# Designing a minibinder for 7,8-dihydroneopterin aldolase

The target is 7,8-dihydroneopterin aldolase from a candidate division Zixibacteria bacterium.

Target sequence: MADKIKVSNMVFYAYHGTSSAERKTGNRFEVDVEVQADLSKAAKSDKLADTISYTRIYHMTNELFSFKKYNLIEKVGYLLADKIMEEFSPEKVTIRIRKKIPPIPGNLDHVEIEIEKP

Starting binder: GKEELLKKYEKMEDLALYVLKNGGERTEEVIEKLREIIKFIKENNMPEILLDMAYSLRNMFKYLLYYLKDDFSEEMKEVVSRHLKNFKDEIKQ

Predicted structure:
Amino acid sequence: MADKIKVSNMVFYAYHGTSSAERKTGNRFEVDVEVQADLSKAAKSDKLADTISYTRIYHMTNELFSFKKYNLIEKVGYLLADKIMEEFSPEKVTIRIRKKIPPIPGNLDHVEIEIEKP
Amino acid sequence: GKEELLKKYEKMEDLALYVLKNGGERTEEVIEKLREIIKFIKENNMPEILLDMAYSLRNMFKYLLYYLKDDFSEEMKEVVSRHLKNFKDEIKQ
Repeated sequence: MADKIKVSNMVFYAYHGTSSAERKTGNRFEVDVEVQADLSKAAKSDKLADTISYTRIYHMTNELFSFKKYNLIEKVGYLLADKIMEEFSPEKVTIRIRKKIPPIPGNLDHVEIEIEKP
Repeated sequence: GKEELLKKYEKMEDLALYVLKNGGERTEEVIEKLREIIKFIKENNMPEILLDMAYSLRNMFKYLLYYLKDDFSEEMKEVVSRHLKNFKDEIKQ
């Protein structure tokens, strides 16, 4: 089954990081969540209860990124993936987290991790 | 520019501080003030960091409005307070 719900480019100004500057002043983070699940039941019933709530996915993401503080974006990504798997039992969840890089000698836009579960 | 944005920020800040002290009853008012601030930032082509900070604050108050309902936790209030201070400081730069 290839049906997906995508919540794309959720932007958070947050304090995740290992350096004191990151933890004190924060950074811009961009988050994608893709949930693979059979959407045909919701398509037939036209009922909200038969789909996976993208609003709930947003709130789960917001809780972790806005109100918690972690050293590694890998940790945040795994926690988010685990929460989504636990709450919705989808076929697959994919989390992408982009962290803007401080000015450095080099040409890049961001660092991105991608986490897939199972 | 910055002076007018600071005046809008200060009105939003008053409401936000009220919510932090008294709970979430007036949270929609804070969100509306943040919508006005976001609009102002976009219309005046101000630095993207200001927009990011305004959106982050709006995310926090939307979480209170739609999910928590009653009040932030004490830990969350500290985070919101830090965001408010950092936004004000950034506006003044």

All structures and binding outcomes here are computed predictions, not measurements.

## M53F

How does the M53F variant rank against the starting design in predicted binding? Below it. The binder's M53, on helix 3, rests against target Y13, and with phenylalanine there the complex cannot be modelled reliably. A rigid ring may not fit where flexible methionine does.

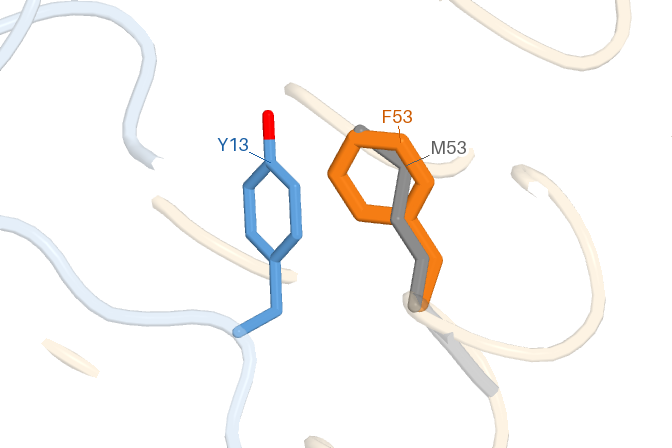
M53F near target Y13, laid onto the earlier design's pose, with the old side chain gray, the new one orange and target residues blue. Throughout, dashed lines are the polar contacts of just the one model drawn; only those that persist from model to model count as bonds in the text.

## N86A

Is N86A expected to keep, gain or lose binding? It is likely to lose binding. The binder's N86, on helix 4, hydrogen-bonds to target Y15. Alanine cannot supply that bond, which may be why no dependable binding arrangement emerges.

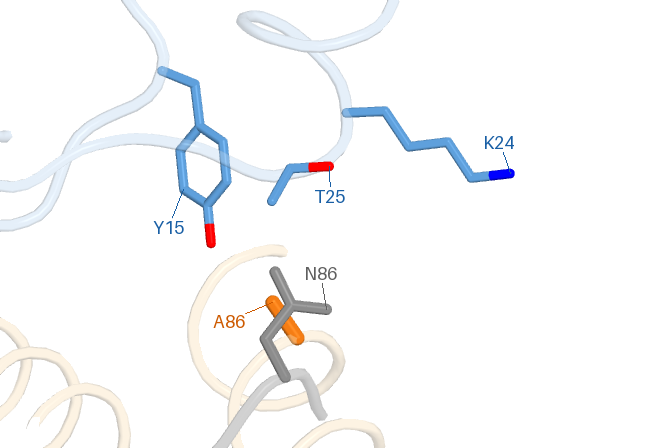
N86A with target Y15, K24 and T25.

## S56A

In predicted binding, is S56A an improvement or a regression? Neither, so serine stays. On helix 3, the binder's S56 hydrogen-bonds to the backbone of target Y13, whereas alanine only grazes that residue. The serine's bond appears to contribute little.

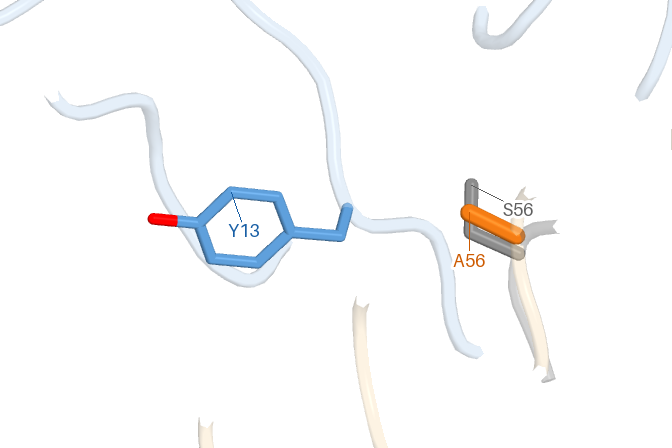
S56A with target Y13.

## F72Y

What does F72Y do to predicted affinity? It leaves it about the same, and the change is not kept. The binder's loop residue F72 lies against target F67. Tyrosine makes no lasting contact, but binder L64 now meets F67, perhaps compensating.

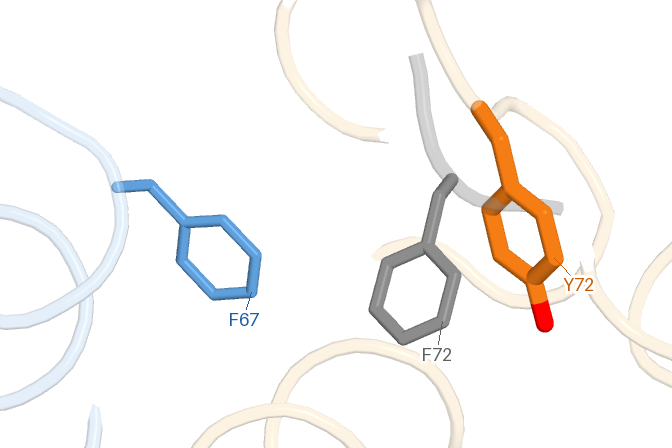
F72Y with target F67.

## V79M

Where does V79M rank in predicted binding? Above the starting design, so it becomes the working design. Valine on helix 4 scarcely reaches target S66 and F67, while the longer methionine settles against target Y15 and F67, plausibly filling a greasy gap. Binder H83 also gains a hydrogen bond to target Y15, and binder N86 one to the backbone of target K24.

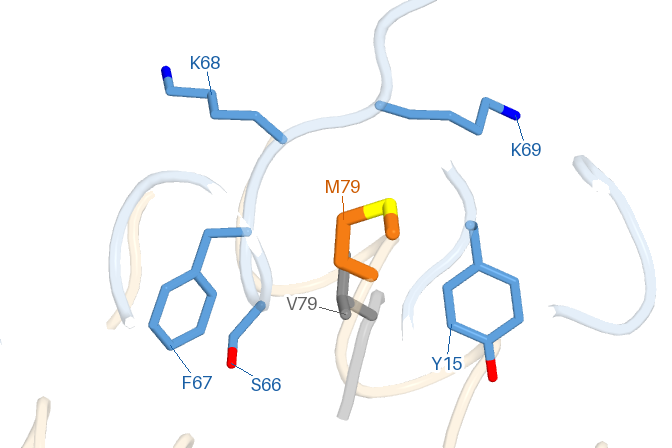
V79M with target Y15, S66, F67, K68 and K69.

## K62S

Should we expect K62S to keep, gain or lose binding? It is likely to gain, and it joins the working design. Neither lysine nor serine at this helix 3 position holds a consistent contact with the target, so the contacts do not explain the gain.

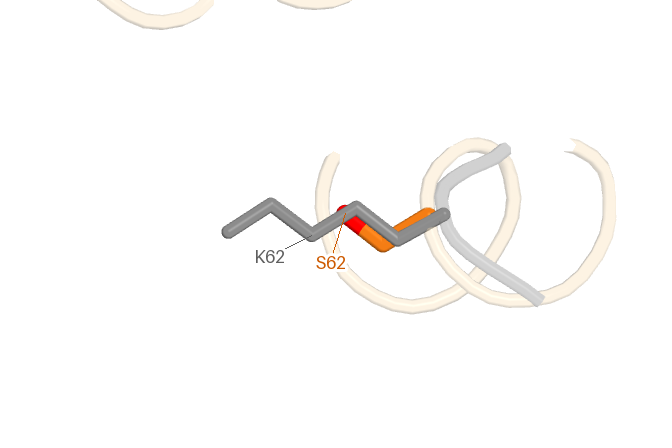
K62S, with no target residue close enough to be drawn.

## S56Q

Is S56Q a predicted improvement or a regression? A large improvement, and it is carried forward. Like serine, glutamine lies against target Y13 and hydrogen-bonds to its backbone, but it also bonds to target S66. Since alanine made little difference here, the benefit probably comes from a longer polar side chain bridging a target strand and a target helix.

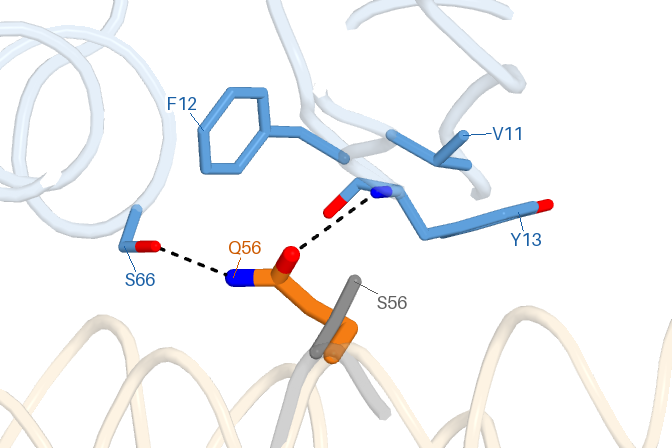
S56Q with target V11, F12, Y13 and S66.

## M76Q, R82H and K92R

What do M76Q, R82H and K92R together do to predicted affinity? They lower it sharply, and the set is dropped. All are on helix 4. Binder position 76 still touches target F67, position 82 still touches target Y15 while shedding a positive charge near target K69, and position 92 stays off the interface. Elsewhere, binder Y66 loses its hold on target T55, R56 and H59. This variant cannot assign the loss to any one change.

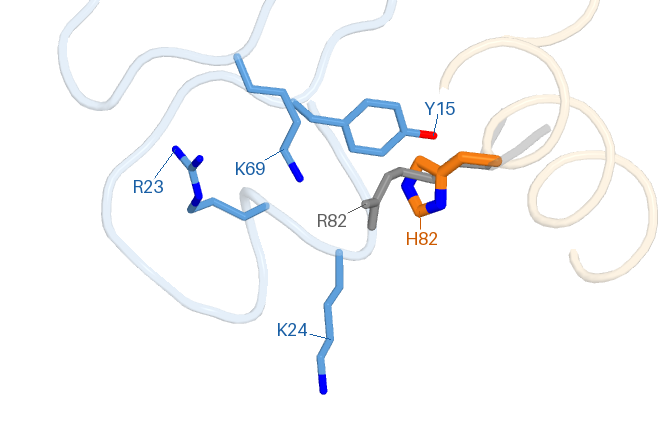
R82H with target Y15, R23, K24 and K69.

## L50H

How does L50H compare with the working design in predicted binding? It ranks below it. Leucine on helix 3 has no regular target contact, and histidine reaches target Y13. However, binder N59 gives up its contacts with target V11 and F12 and bonds to target S66. The new contact may cost more than it brings by pulling N59 off the target's strand.

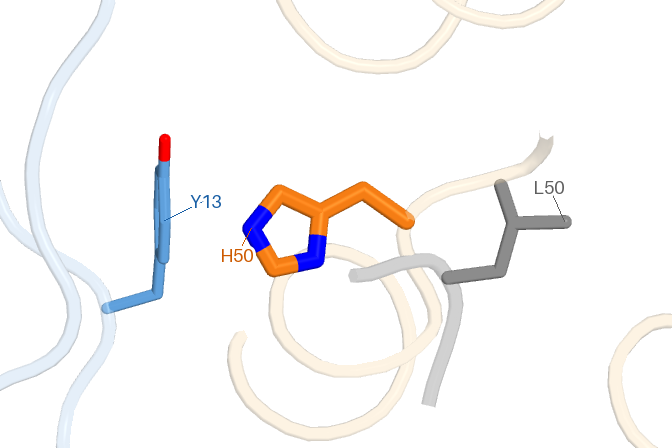
L50H with target Y13.

## N86A in the current working design

Is N86A now expected to keep, gain or lose binding? It is likely to lose binding again. Asparagine here hydrogen-bonds to both target Y15 and the backbone of target K24, while alanine merely brushes Y15. Binder Y66 also loses its target contacts. Both tests suggest that this polar side chain anchors helix 4, so N86 stays.

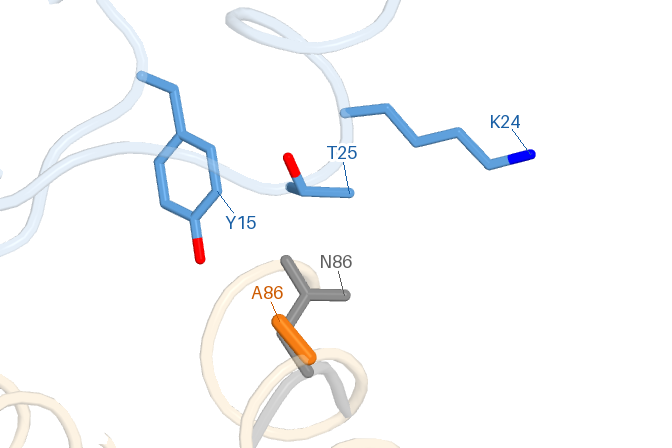
N86A with target Y15, K24 and T25.

## M76Q

Is M76Q alone an improvement or a regression in modelled binding? A regression, so it is set aside. Both side chains touch target F67, but binder Y66 loses contact with target R56. With these neighbours, a polar amide may cover the F67 ring less well than methionine does.

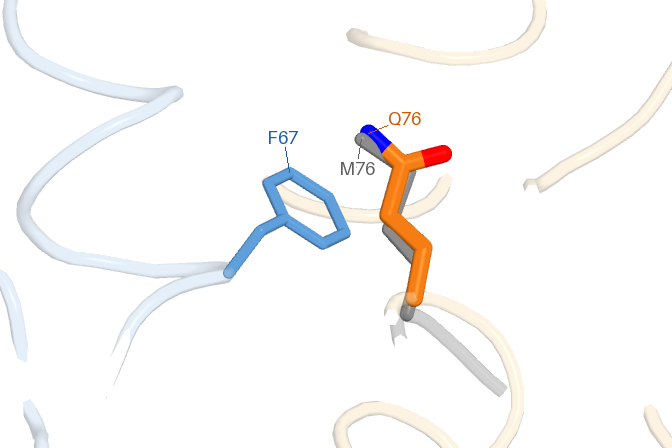
M76Q with target F67.

## E48D, I49Q and D52N

What happens to predicted affinity with E48D, I49Q and D52N? It falls, and none is kept. On helix 3, binder E48 and D52 both form salt bridges with target R28. The shorter D48 loses contact, and neutral N52 holds R28 only by a hydrogen bond. Binder Q49 keeps isoleucine's contact with target Y13 and adds a hydrogen bond. Lost charge pairing is a plausible cause, though the changes are not tested separately.

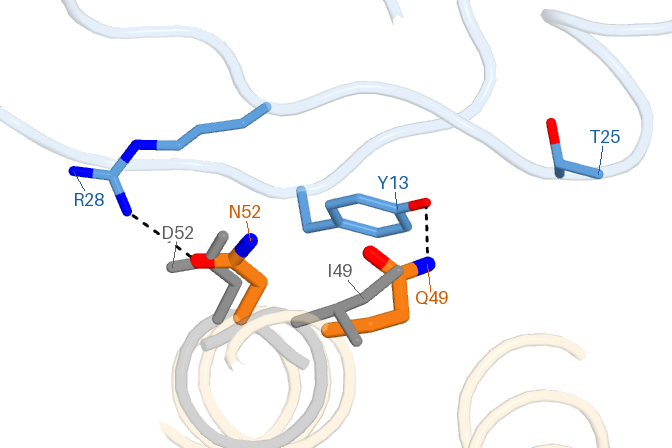
D52N and I49Q with target Y13, T25 and R28.

## R82H

Where does R82H alone rank in predicted binding? Level with the working design, which stays as it is. Histidine keeps arginine's contact with target Y15, removes the like charge near target K69, and meets target K24, hydrogen-bonding to its backbone. These attractive contacts bring no clear gain.

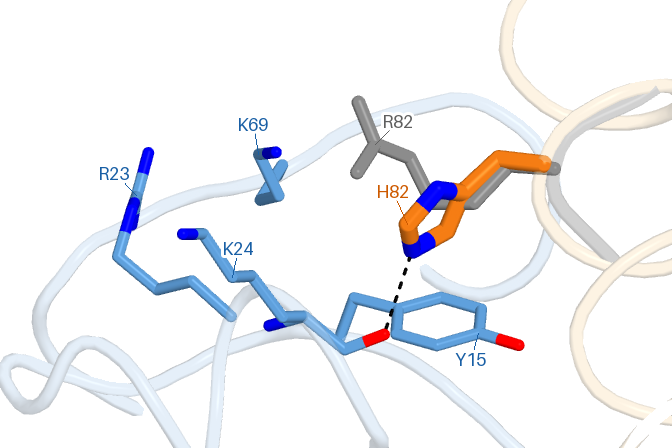
R82H with target Y15, R23, K24 and K69.

## P47K

Is P47K predicted to keep, gain or lose binding? It is likely to lose binding and is discarded. Neither residue engages the target from this binder loop, yet binder Y66 parts from target T55, R56 and H59. Proline's rigidity may help position helix 3, which follows it.

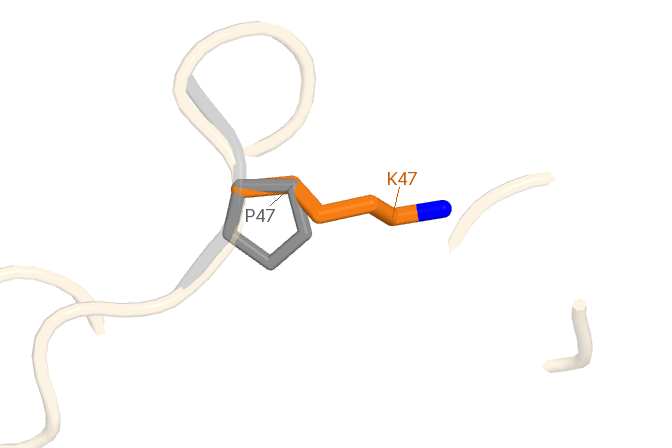
P47K, with no target residue close enough to be drawn.

## S62G

Is S62G expected to be an improvement or a regression in binding? A large regression, so serine remains. Serine only skims target Y58, H59 and N62, and glycine skims just H59. Such faint contacts hardly explain the drop. Glycine's flexibility may instead destabilize the binder's helix 3.

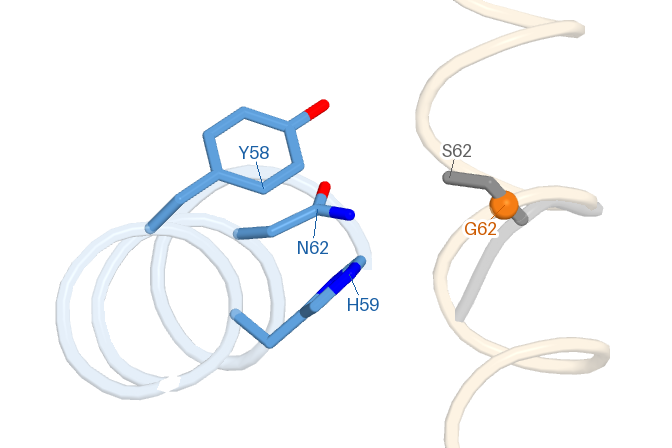
S62G with target Y58, H59 and N62.

## L64F, M76Q and R82H

What do L64F, M76Q and R82H together do to predicted affinity? They raise it, and all enter the working design. On helix 3, leucine has no stable target contact, whereas phenylalanine reaches target F67. Binder Q76 still touches F67, and binder H82 meets target Y15 and K24. Meanwhile binder F72 leaves target F67, and binder M79 leaves target Y15.

Since M76Q alone is unfavorable and R82H alone is neutral, the new ring-to-ring contact is the likeliest source of the gain. That remains an inference, because L64F is never tested by itself.

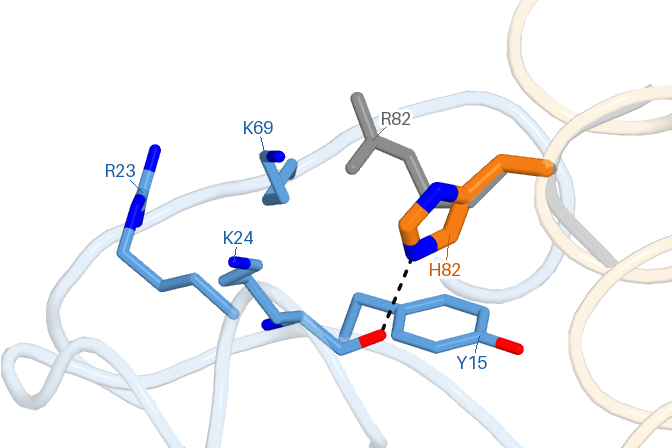
R82H with target Y15, R23, K24 and K69.

## Y63K, M79Y and H82V

How does the variant with Y63K, M79Y and H82V rank in predicted binding? Far below the working design, so it is not adopted. Binder K63 keeps tyrosine's contacts with target E63 and F67 and adds a salt bridge to E63. Binder Y79 extends beyond target F67 to K68 and K69, bonding to the backbone of K69. But binder V82 abandons target Y15 and K24, and binder E75 loses its salt bridge with target K68. The losses may outweigh the additions, though no single change can be blamed.

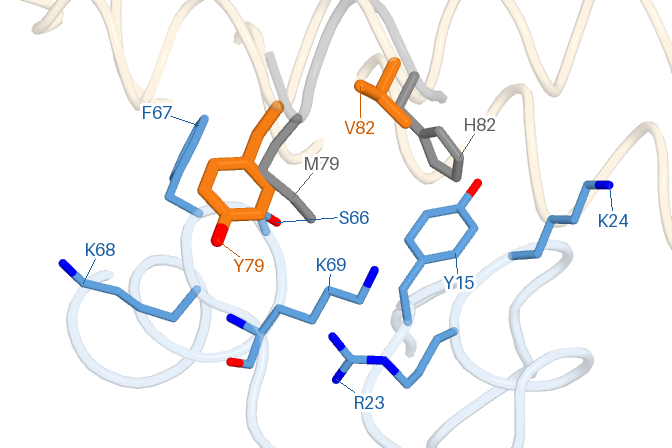
M79Y and H82V with target Y15, R23, K24, S66, F67, K68 and K69.

## The final design and what the target wants

The best design carries S56Q, K62S, L64F, M76Q, V79M and R82H. Its interface is modelled with confidence, and it is predicted to bind far better than the starting design.

Final binder: GKEELLKKYEKMEDLALYVLKNGGERTEEVIEKLREIIKFIKENNMPEILLDMAYQLRNMFSYFLYYLKDDFSEEQKEMVSHHLKNFKDEIKQ

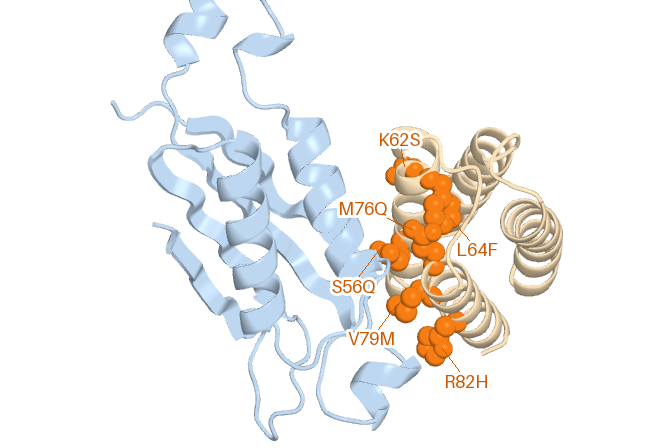
The whole final complex, with the target pale blue, the binder pale orange and side chains that differ from the start as orange spheres.

The predictions favor nonpolar cover for the target's aromatic residues. Binder M60, Y63, F64 and M79 surround target F67, while binder I49 and M53 lie against target Y13. Further along helix 3, binder Y66 and Y67 rest on the target helix around H59, and several variants with weaker predicted binding lose Y66 contacts.

They also favor polar side chains with the right reach. Binder Q56 links the backbone of target Y13 to target S66, binder N59 bonds to the backbone of target V11, and binder N86 holds target Y15 and K24, with binder H82 and H83 alongside. Acidic binder residues suit the target's positive charges, with D52 pairing with target R28 and E75 with target K68.

The predictions argue against phenylalanine at binder position 53, histidine at 50, alanine at 86, lysine in place of P47 and, above all among single changes, glycine at 62, where serine does best. Glutamine at binder position 76 appears in a gain only alongside F64 and H82. An added contact is not enough by itself: the favored changes extend the interface while leaving its main anchors in place.